# Designing a minibinder for a C-methyltransferase domain-containing protein

The target was a C-methyltransferase domain-containing protein from Candidatus Melainabacteria.

Target sequence: MYKTKEEILDYLRKTGFQKRLDKLIKKYKGQKVIIYGGGGIFFETILENYDLSGFNIIGLSDIRFKDNEEYKGFKTFAPASIKAQNPDVVLIATLESAIIEDYFEDELFPEHGKFKYEPFVQTSFIELIKALF

Starting binder sequence: PTRGEVTRQLREVERLVRTAPIARRIRRESLGVVGILRAMLAANPNSPAIDERVFTVIQRLRAHVRERDRLYRAFKQ

All structures and binding outcomes below came from computation, not experiment.

## R25H + M40F + R53K

This candidate was predicted to bind far worse than the starting design, the current lead. The binder's Arg25 had formed a hydrogen bond to target Ser97 and a salt bridge to Glu101, while its Met40 and Arg53 rested on target Leu132. Shorter, mostly neutral histidine would struggle to replace that bridge, but no reliable binding arrangement emerged to confirm this.

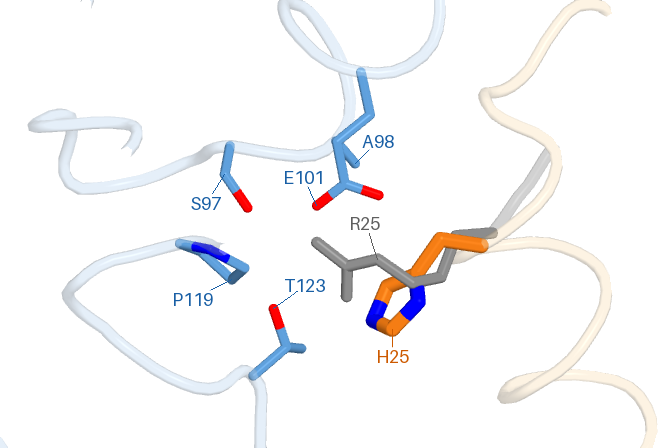
R25H near target Ser97, Ala98 and Glu101, with the old side chain gray, the new one orange and target residues blue. Here and below, any dashes link polar atoms that lie close in one sampled model; the text counts only contacts that most of the models share.

## R24Y + E29Q + F75R

These mutations ranked far lower than the current lead, and the binder's placement was uncertain. R24Y removed the charge that paired with target Asp102 and Asp106, and E29Q neutralized a side chain lying against target Phe125. F75R put a charge where a ring had covered target Ile99, Ile100 and Tyr103. Losing the salt bridges or that hydrophobic cover could plausibly explain the drop.

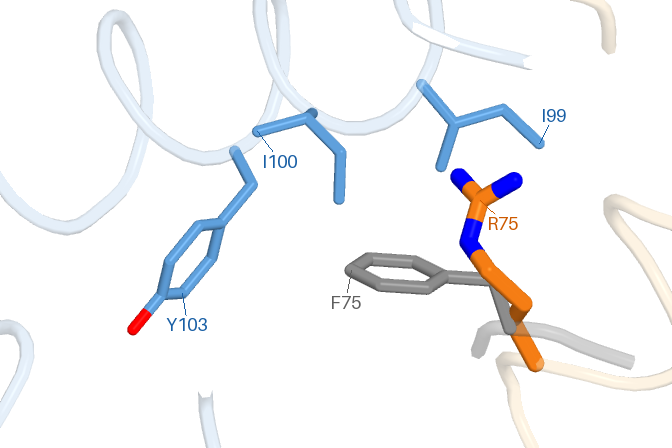
F75R beside target Ile99, Ile100 and Tyr103, with the variant overlaid on the earlier pose.

## V33F + L37F + R68L

This set was predicted to destabilize the complex. In the binder's second helix, Phe33 still met target Phe125 and Ile129, and Phe37 still met target Leu132, so the added bulk found no new partners. Binder Leu68 stayed against target Glu96 but could not form arginine's salt bridge. The binder's Thr56 and Leu71 also lost contacts.

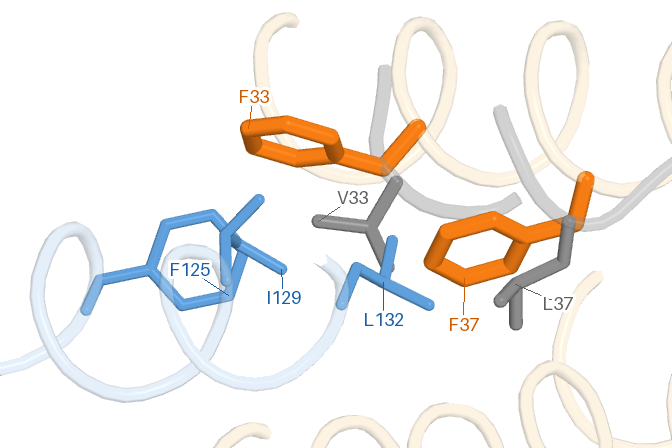
V33F and L37F with target Phe125, Ile129 and Leu132.

## V33M + R53E + F75Y

The candidate ranked lower than the current lead. The binder shifted, with its Met33 leaving target Phe125 for Leu132 and Phe133 while keeping Ile129. Binder positions 37, 40 and 53 all came off target Leu132, and the more polar ring at binder position 75 lost target Ile100. The new methionine contacts apparently did not make up for these losses.

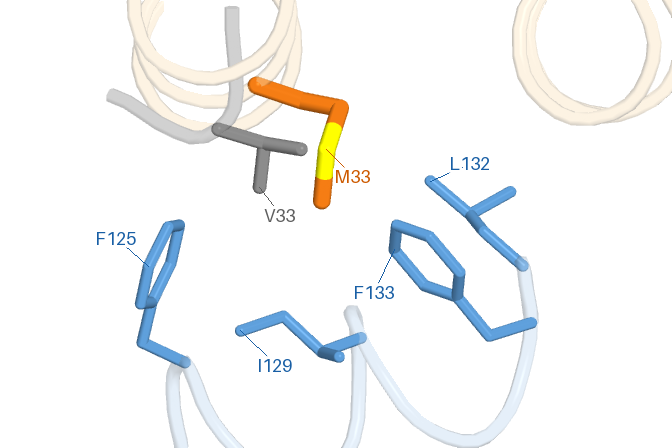
V33M among target Phe125, Ile129, Leu132 and Phe133.

## A23N + V33K + L37W

Together, these mutations were predicted to be very damaging, and the model could not settle on a complex. The binder's loop residue Ala23 had sat against target Ala98 and Ile99, its Val33 against Phe125 and Ile129, and its Leu37 against Leu132. An amide, a charge and a bulky ring may each have suited these close, nonpolar contacts poorly.

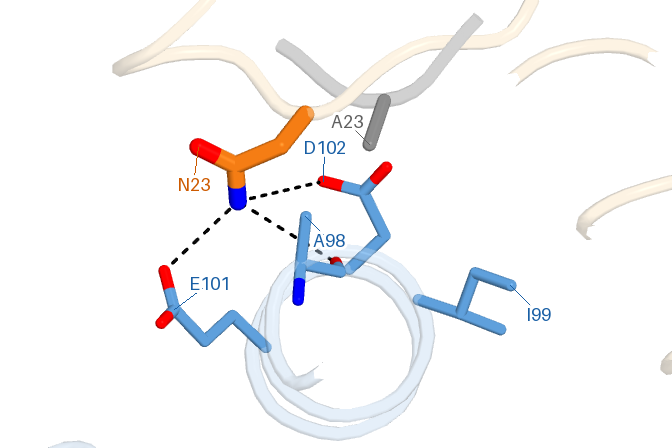
A23N near target Ala98, Ile99, Glu101 and Asp102.

## S30N + R53M + L71F

This combination was predicted to bind worse. Binder Asn30 only grazed the target, as serine had, and Phe71 kept leucine's partners, target Met1 and Glu96. Binder Met53 made no lasting contact. The binder moved and gained some hydrophobic contacts, but its Leu37 and Met40 left target Leu132, suggesting again that the original packing there was hard to replace.

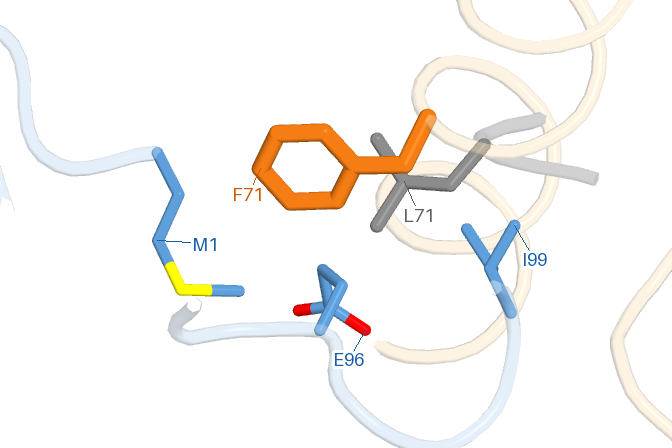
L71F beside target Met1, Glu96 and Ile99.

## R53Y + R60M + Y72H

These third-helix mutations were predicted to be harmful. Binder Tyr53 lay on target Phe133 instead of Leu132. Binder Met60 reached Leu132 but gave up arginine's contact with target Leu128 and its hydrogen bond to the Glu127 backbone, which a methionine side chain cannot donate. Binder position 72 still only brushed target Ile99, while positions 29, 37 and 40 lost their packing.

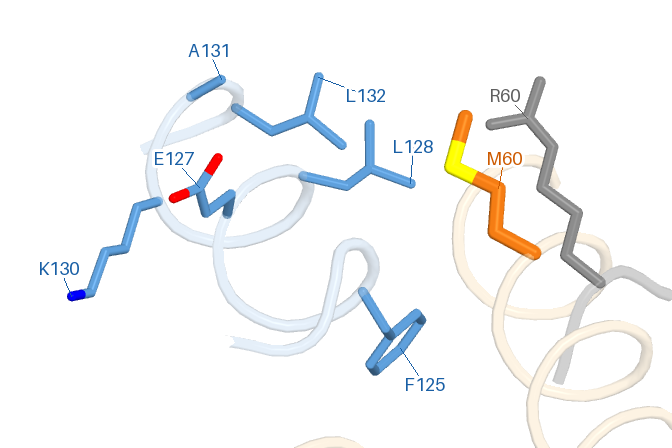
R60M with target residues including Glu127, Leu128 and Leu132.

## R25W + I26W + H64V

The candidate ranked below the current lead. Both new tryptophans settled on target Thr123 and Phe125 instead of Ala98, and binder Val64 kept histidine's contact with target Leu128. Arginine's polar links to target Ser97 and Glu101 disappeared, along with packing by the binder's Arg68 and Leu71. The extra aromatic surface seemed a poor trade.

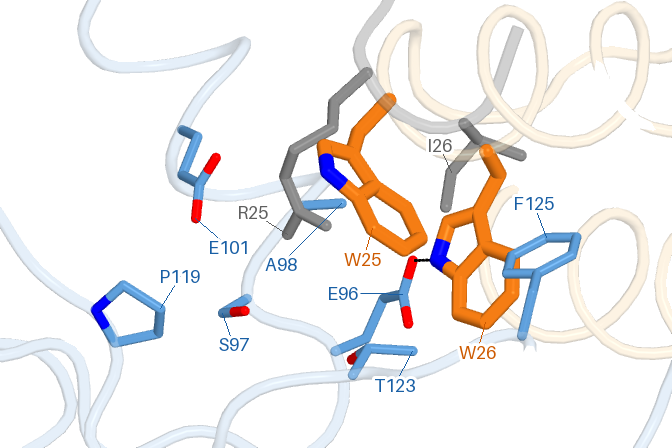
R25W and I26W near target Ser97, Ala98, Glu101, Thr123 and Phe125.

## R24A + T56V + L71F

These mutations were predicted to destabilize the complex greatly. Binder Ala24 kept the backbone hydrogen bond to target Asp102, which needs no particular side chain, but lost the salt bridges to Asp102 and Asp106. Binder Val56 still touched target Ala131, and Phe71 kept target Glu96 but not Met1. With so little else altered, the missing arginine was the likeliest cause.

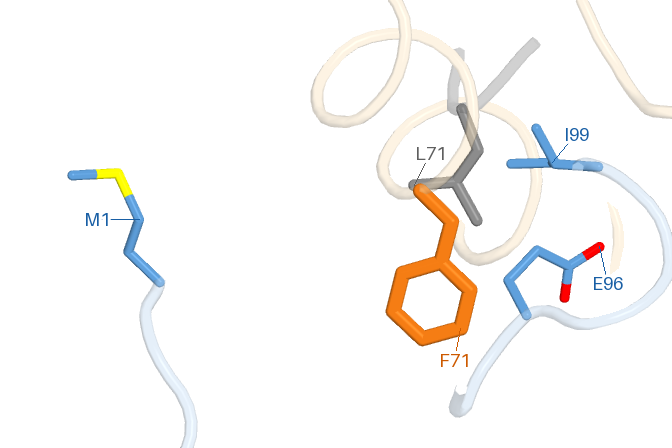
L71F near target Met1, Glu96 and Ile99.

## L37F + M40Q + F75P

This candidate was predicted to bind worse than the current lead. Binder positions 37 and 40 moved from target Leu132 to Phe133, with position 37 also reaching Ile129. Proline, which tends to disrupt helices, retained none of binder Phe75's contacts with target Ile99, Ile100 and Tyr103. The binder's Arg53, Thr56 and His64 lost packing too.

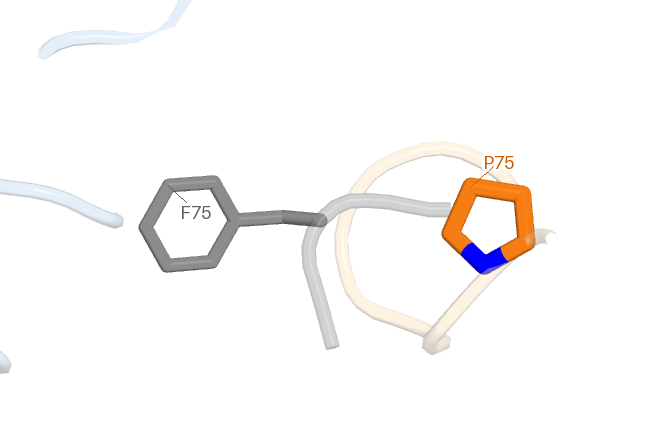
F75P, with the old binder overlaid on the new pose and no target residue near enough to draw.

## R24I + E29V + F75L

The trio ranked much lower and yielded no trustworthy complex. Isoleucine at binder position 24 could not pair with the target's aspartates. Valine shortened the side chain facing target Phe125, and leucine offered less surface than phenylalanine to the patch around target Ile99. These were plausible costs, though their shares could not be separated.

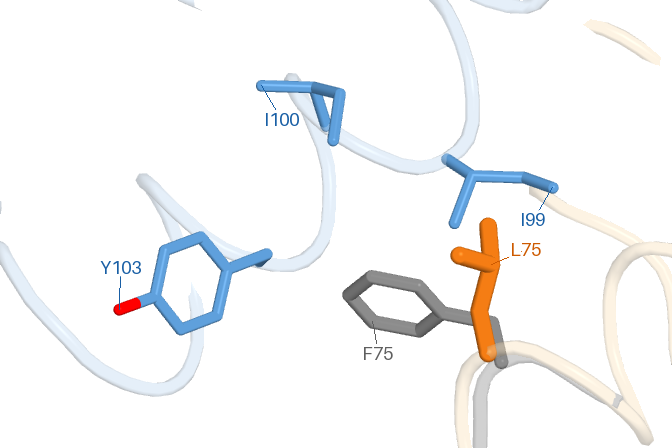
F75L by target Ile99, Ile100 and Tyr103, with the variant superimposed on the earlier pose.

## V54E + L71M + F75M

These changes were predicted to be damaging. Binder position 54 remained marginal to target Leu132, and Met71 preserved the contacts with target Met1 and Glu96. The clearest difference was at binder Met75, which held target Ile99 but lost Ile100 and Tyr103. A flexible chain apparently covered this patch less well than a broad ring.

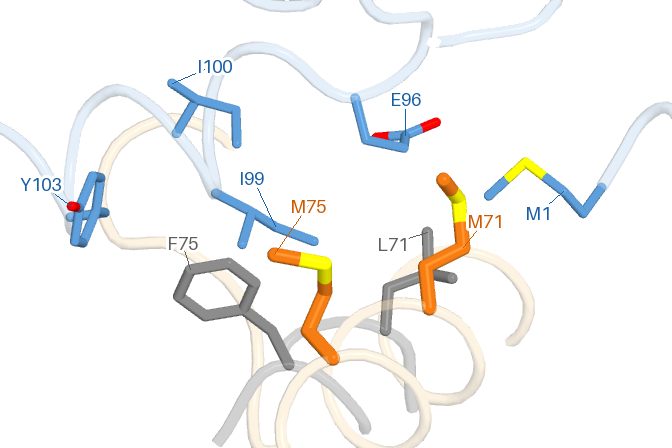
L71M and F75M with target Met1, Glu96, Ile99, Ile100 and Tyr103.

## E29Y + R60F + L61M

Predicted binding was far worse, with no dependable placement of the binder. R60F removed the hydrogen-bond donor for the target's Glu127 backbone, E29Y placed a large ring by target Phe125, and L61M altered a residue at the fringe of target Leu128. Crowding was possible, but there were no reliable contacts to show it.

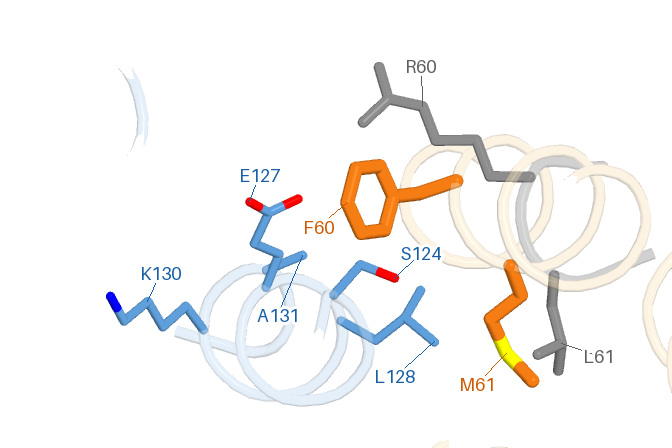
R60F and L61M near target Ser124, Glu127, Leu128 and Ala131.

## R24Q + E29A + Y72M

This candidate ranked far below the current lead and had no convincing bound arrangement. E29A trimmed the side chain touching target Phe125, and Y72M changed one that scarcely reached target Ile99. Glutamine at binder position 24 was polar but uncharged, so the result fitted the idea that target Asp102 and Asp106 favored a positive partner.

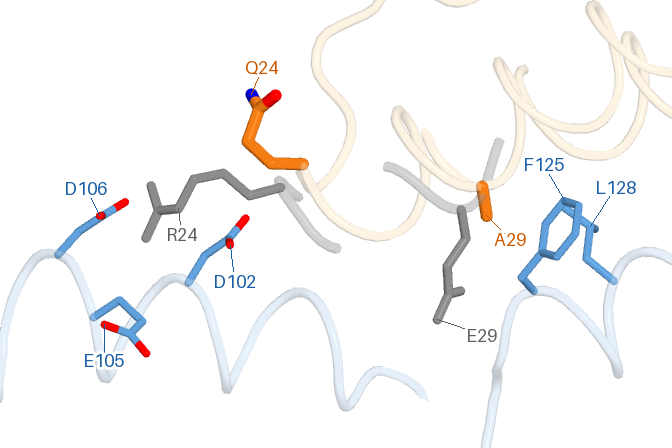
R24Q and E29A with target Asp102, Asp106 and Phe125.

## H64K + R68H + L71A

These mutations were predicted to stabilize the complex, and the candidate became the current lead. Binder Lys64 added target Phe125 to its contact with Leu128. Binder His68 replaced the salt bridge to target Glu96 with a hydrogen bond, and Ala71 kept Glu96 while releasing Met1.

The binder's Ile26 and Leu61 also reached target Phe125, and its Val54 met Leu132, although its Arg60 left Leu128. Smaller side chains at binder positions 68 and 71 may have let the helix seat better, but no mutation was tested alone.

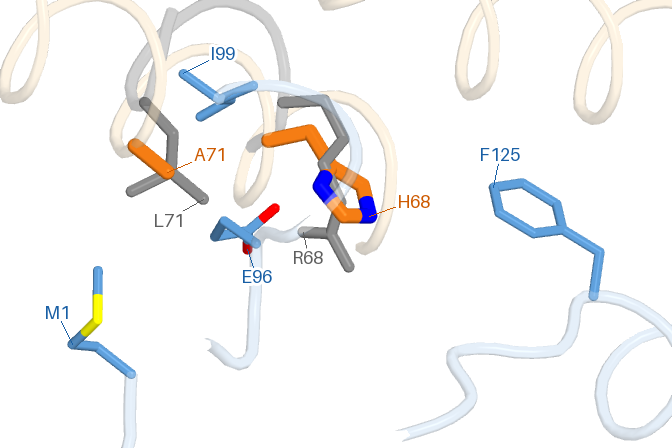
L71A and R68H near target Met1, Glu96, Ile99 and Phe125.

## E29Q + S30A + L37I

This set was predicted to be advantageous and was carried forward as the current lead. Binder Gln29 stayed on target Phe125, and Ala30 now packed against that ring, which serine had hardly reached. Binder Ile37 kept target Leu132. Elsewhere, the binder gained contacts with target Gln122, Thr123 and Phe133, while its Val54 left Leu132 and its Lys64 left Leu128.

Alanine favors helices and lacks serine's hydroxyl, so it plausibly suited the aromatic surface. E29Q had also appeared with R24Y + F75R, and that much poorer result may have owed more to its companions.

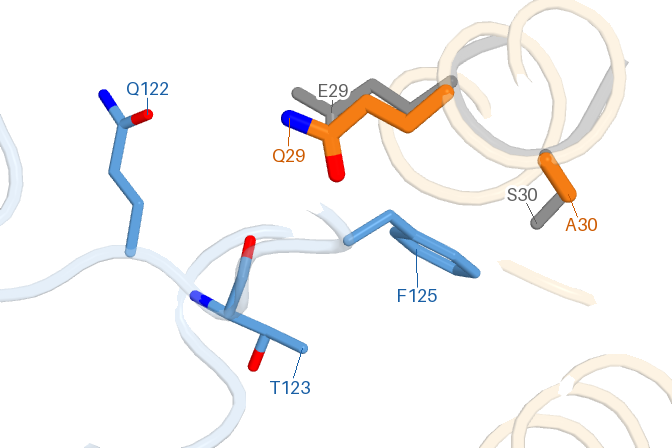
E29Q and S30A beside target Gln122, Thr123 and Phe125.

## R25Q + K64P + A71P

The candidate was predicted to bind far worse than the current lead and was not kept. R25Q removed the charge facing target Glu101. K64P removed a side chain that lay on target Phe125 and by then formed a salt bridge to Glu127, while A71P altered the contact with target Glu96. Two prolines probably distorted the third helix, though no credible complex was available to check.

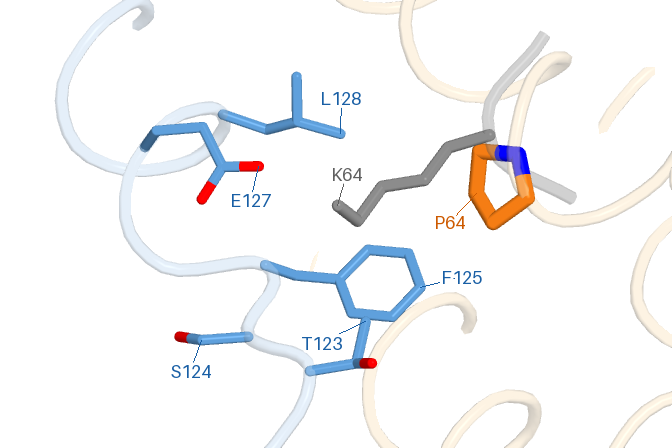
K64P near target Phe125, Glu127 and Leu128, with the variant placed on the earlier pose.

## The final design and the target's preferences

The best design carried E29Q + S30A + L37I + H64K + R68H + L71A. It ranked far higher than the start, with a confidently predicted interface.

Final binder sequence: PTRGEVTRQLREVERLVRTAPIARRIRRQALGVVGIIRAMLAANPNSPAIDERVFTVIQRLRAKVREHDRAYRAFKQ

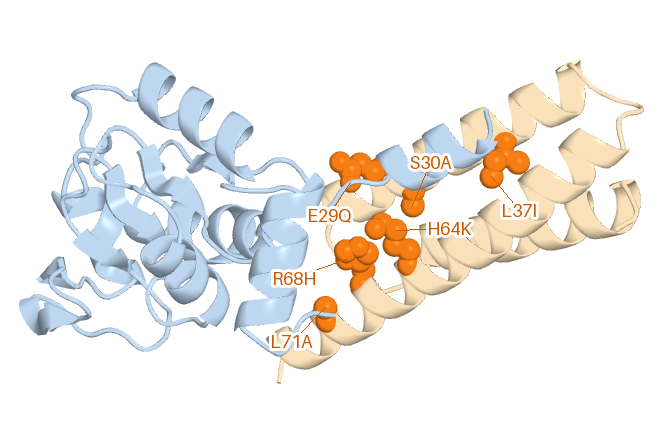
The final complex, with the target pale blue, the binder pale orange and side chains that differ from the start as orange spheres.

Because mutations always came in groups, preferences at single positions remained inferences. The predictions favored arginines at binder positions 24 and 25, facing target Asp102, Asp106 and Glu101. They also favored phenylalanine at binder position 75, spanning target Ile99, Ile100 and Tyr103. Every candidate that replaced one of these ranked lower.

Around target Phe125, Leu128, Ile129, Leu132 and Phe133, the predictions favored mainly aliphatic packing from the binder's Ile26, Ala30, Val33, Ile36, Ile37, Met40, Val57 and Leu61. The binder's Gln29, Arg53, Arg60 and Lys64 added long, polar-tipped side chains, with Lys64 pairing with target Glu127. Beside target Glu96, a hydrogen-bonding histidine at binder position 68 and a small alanine at 71 were favored.

The predictions argued against neutralizing the binder's arginines at 24 and 25, putting rings or charges into its central aliphatic face, and placing proline in its contact helix.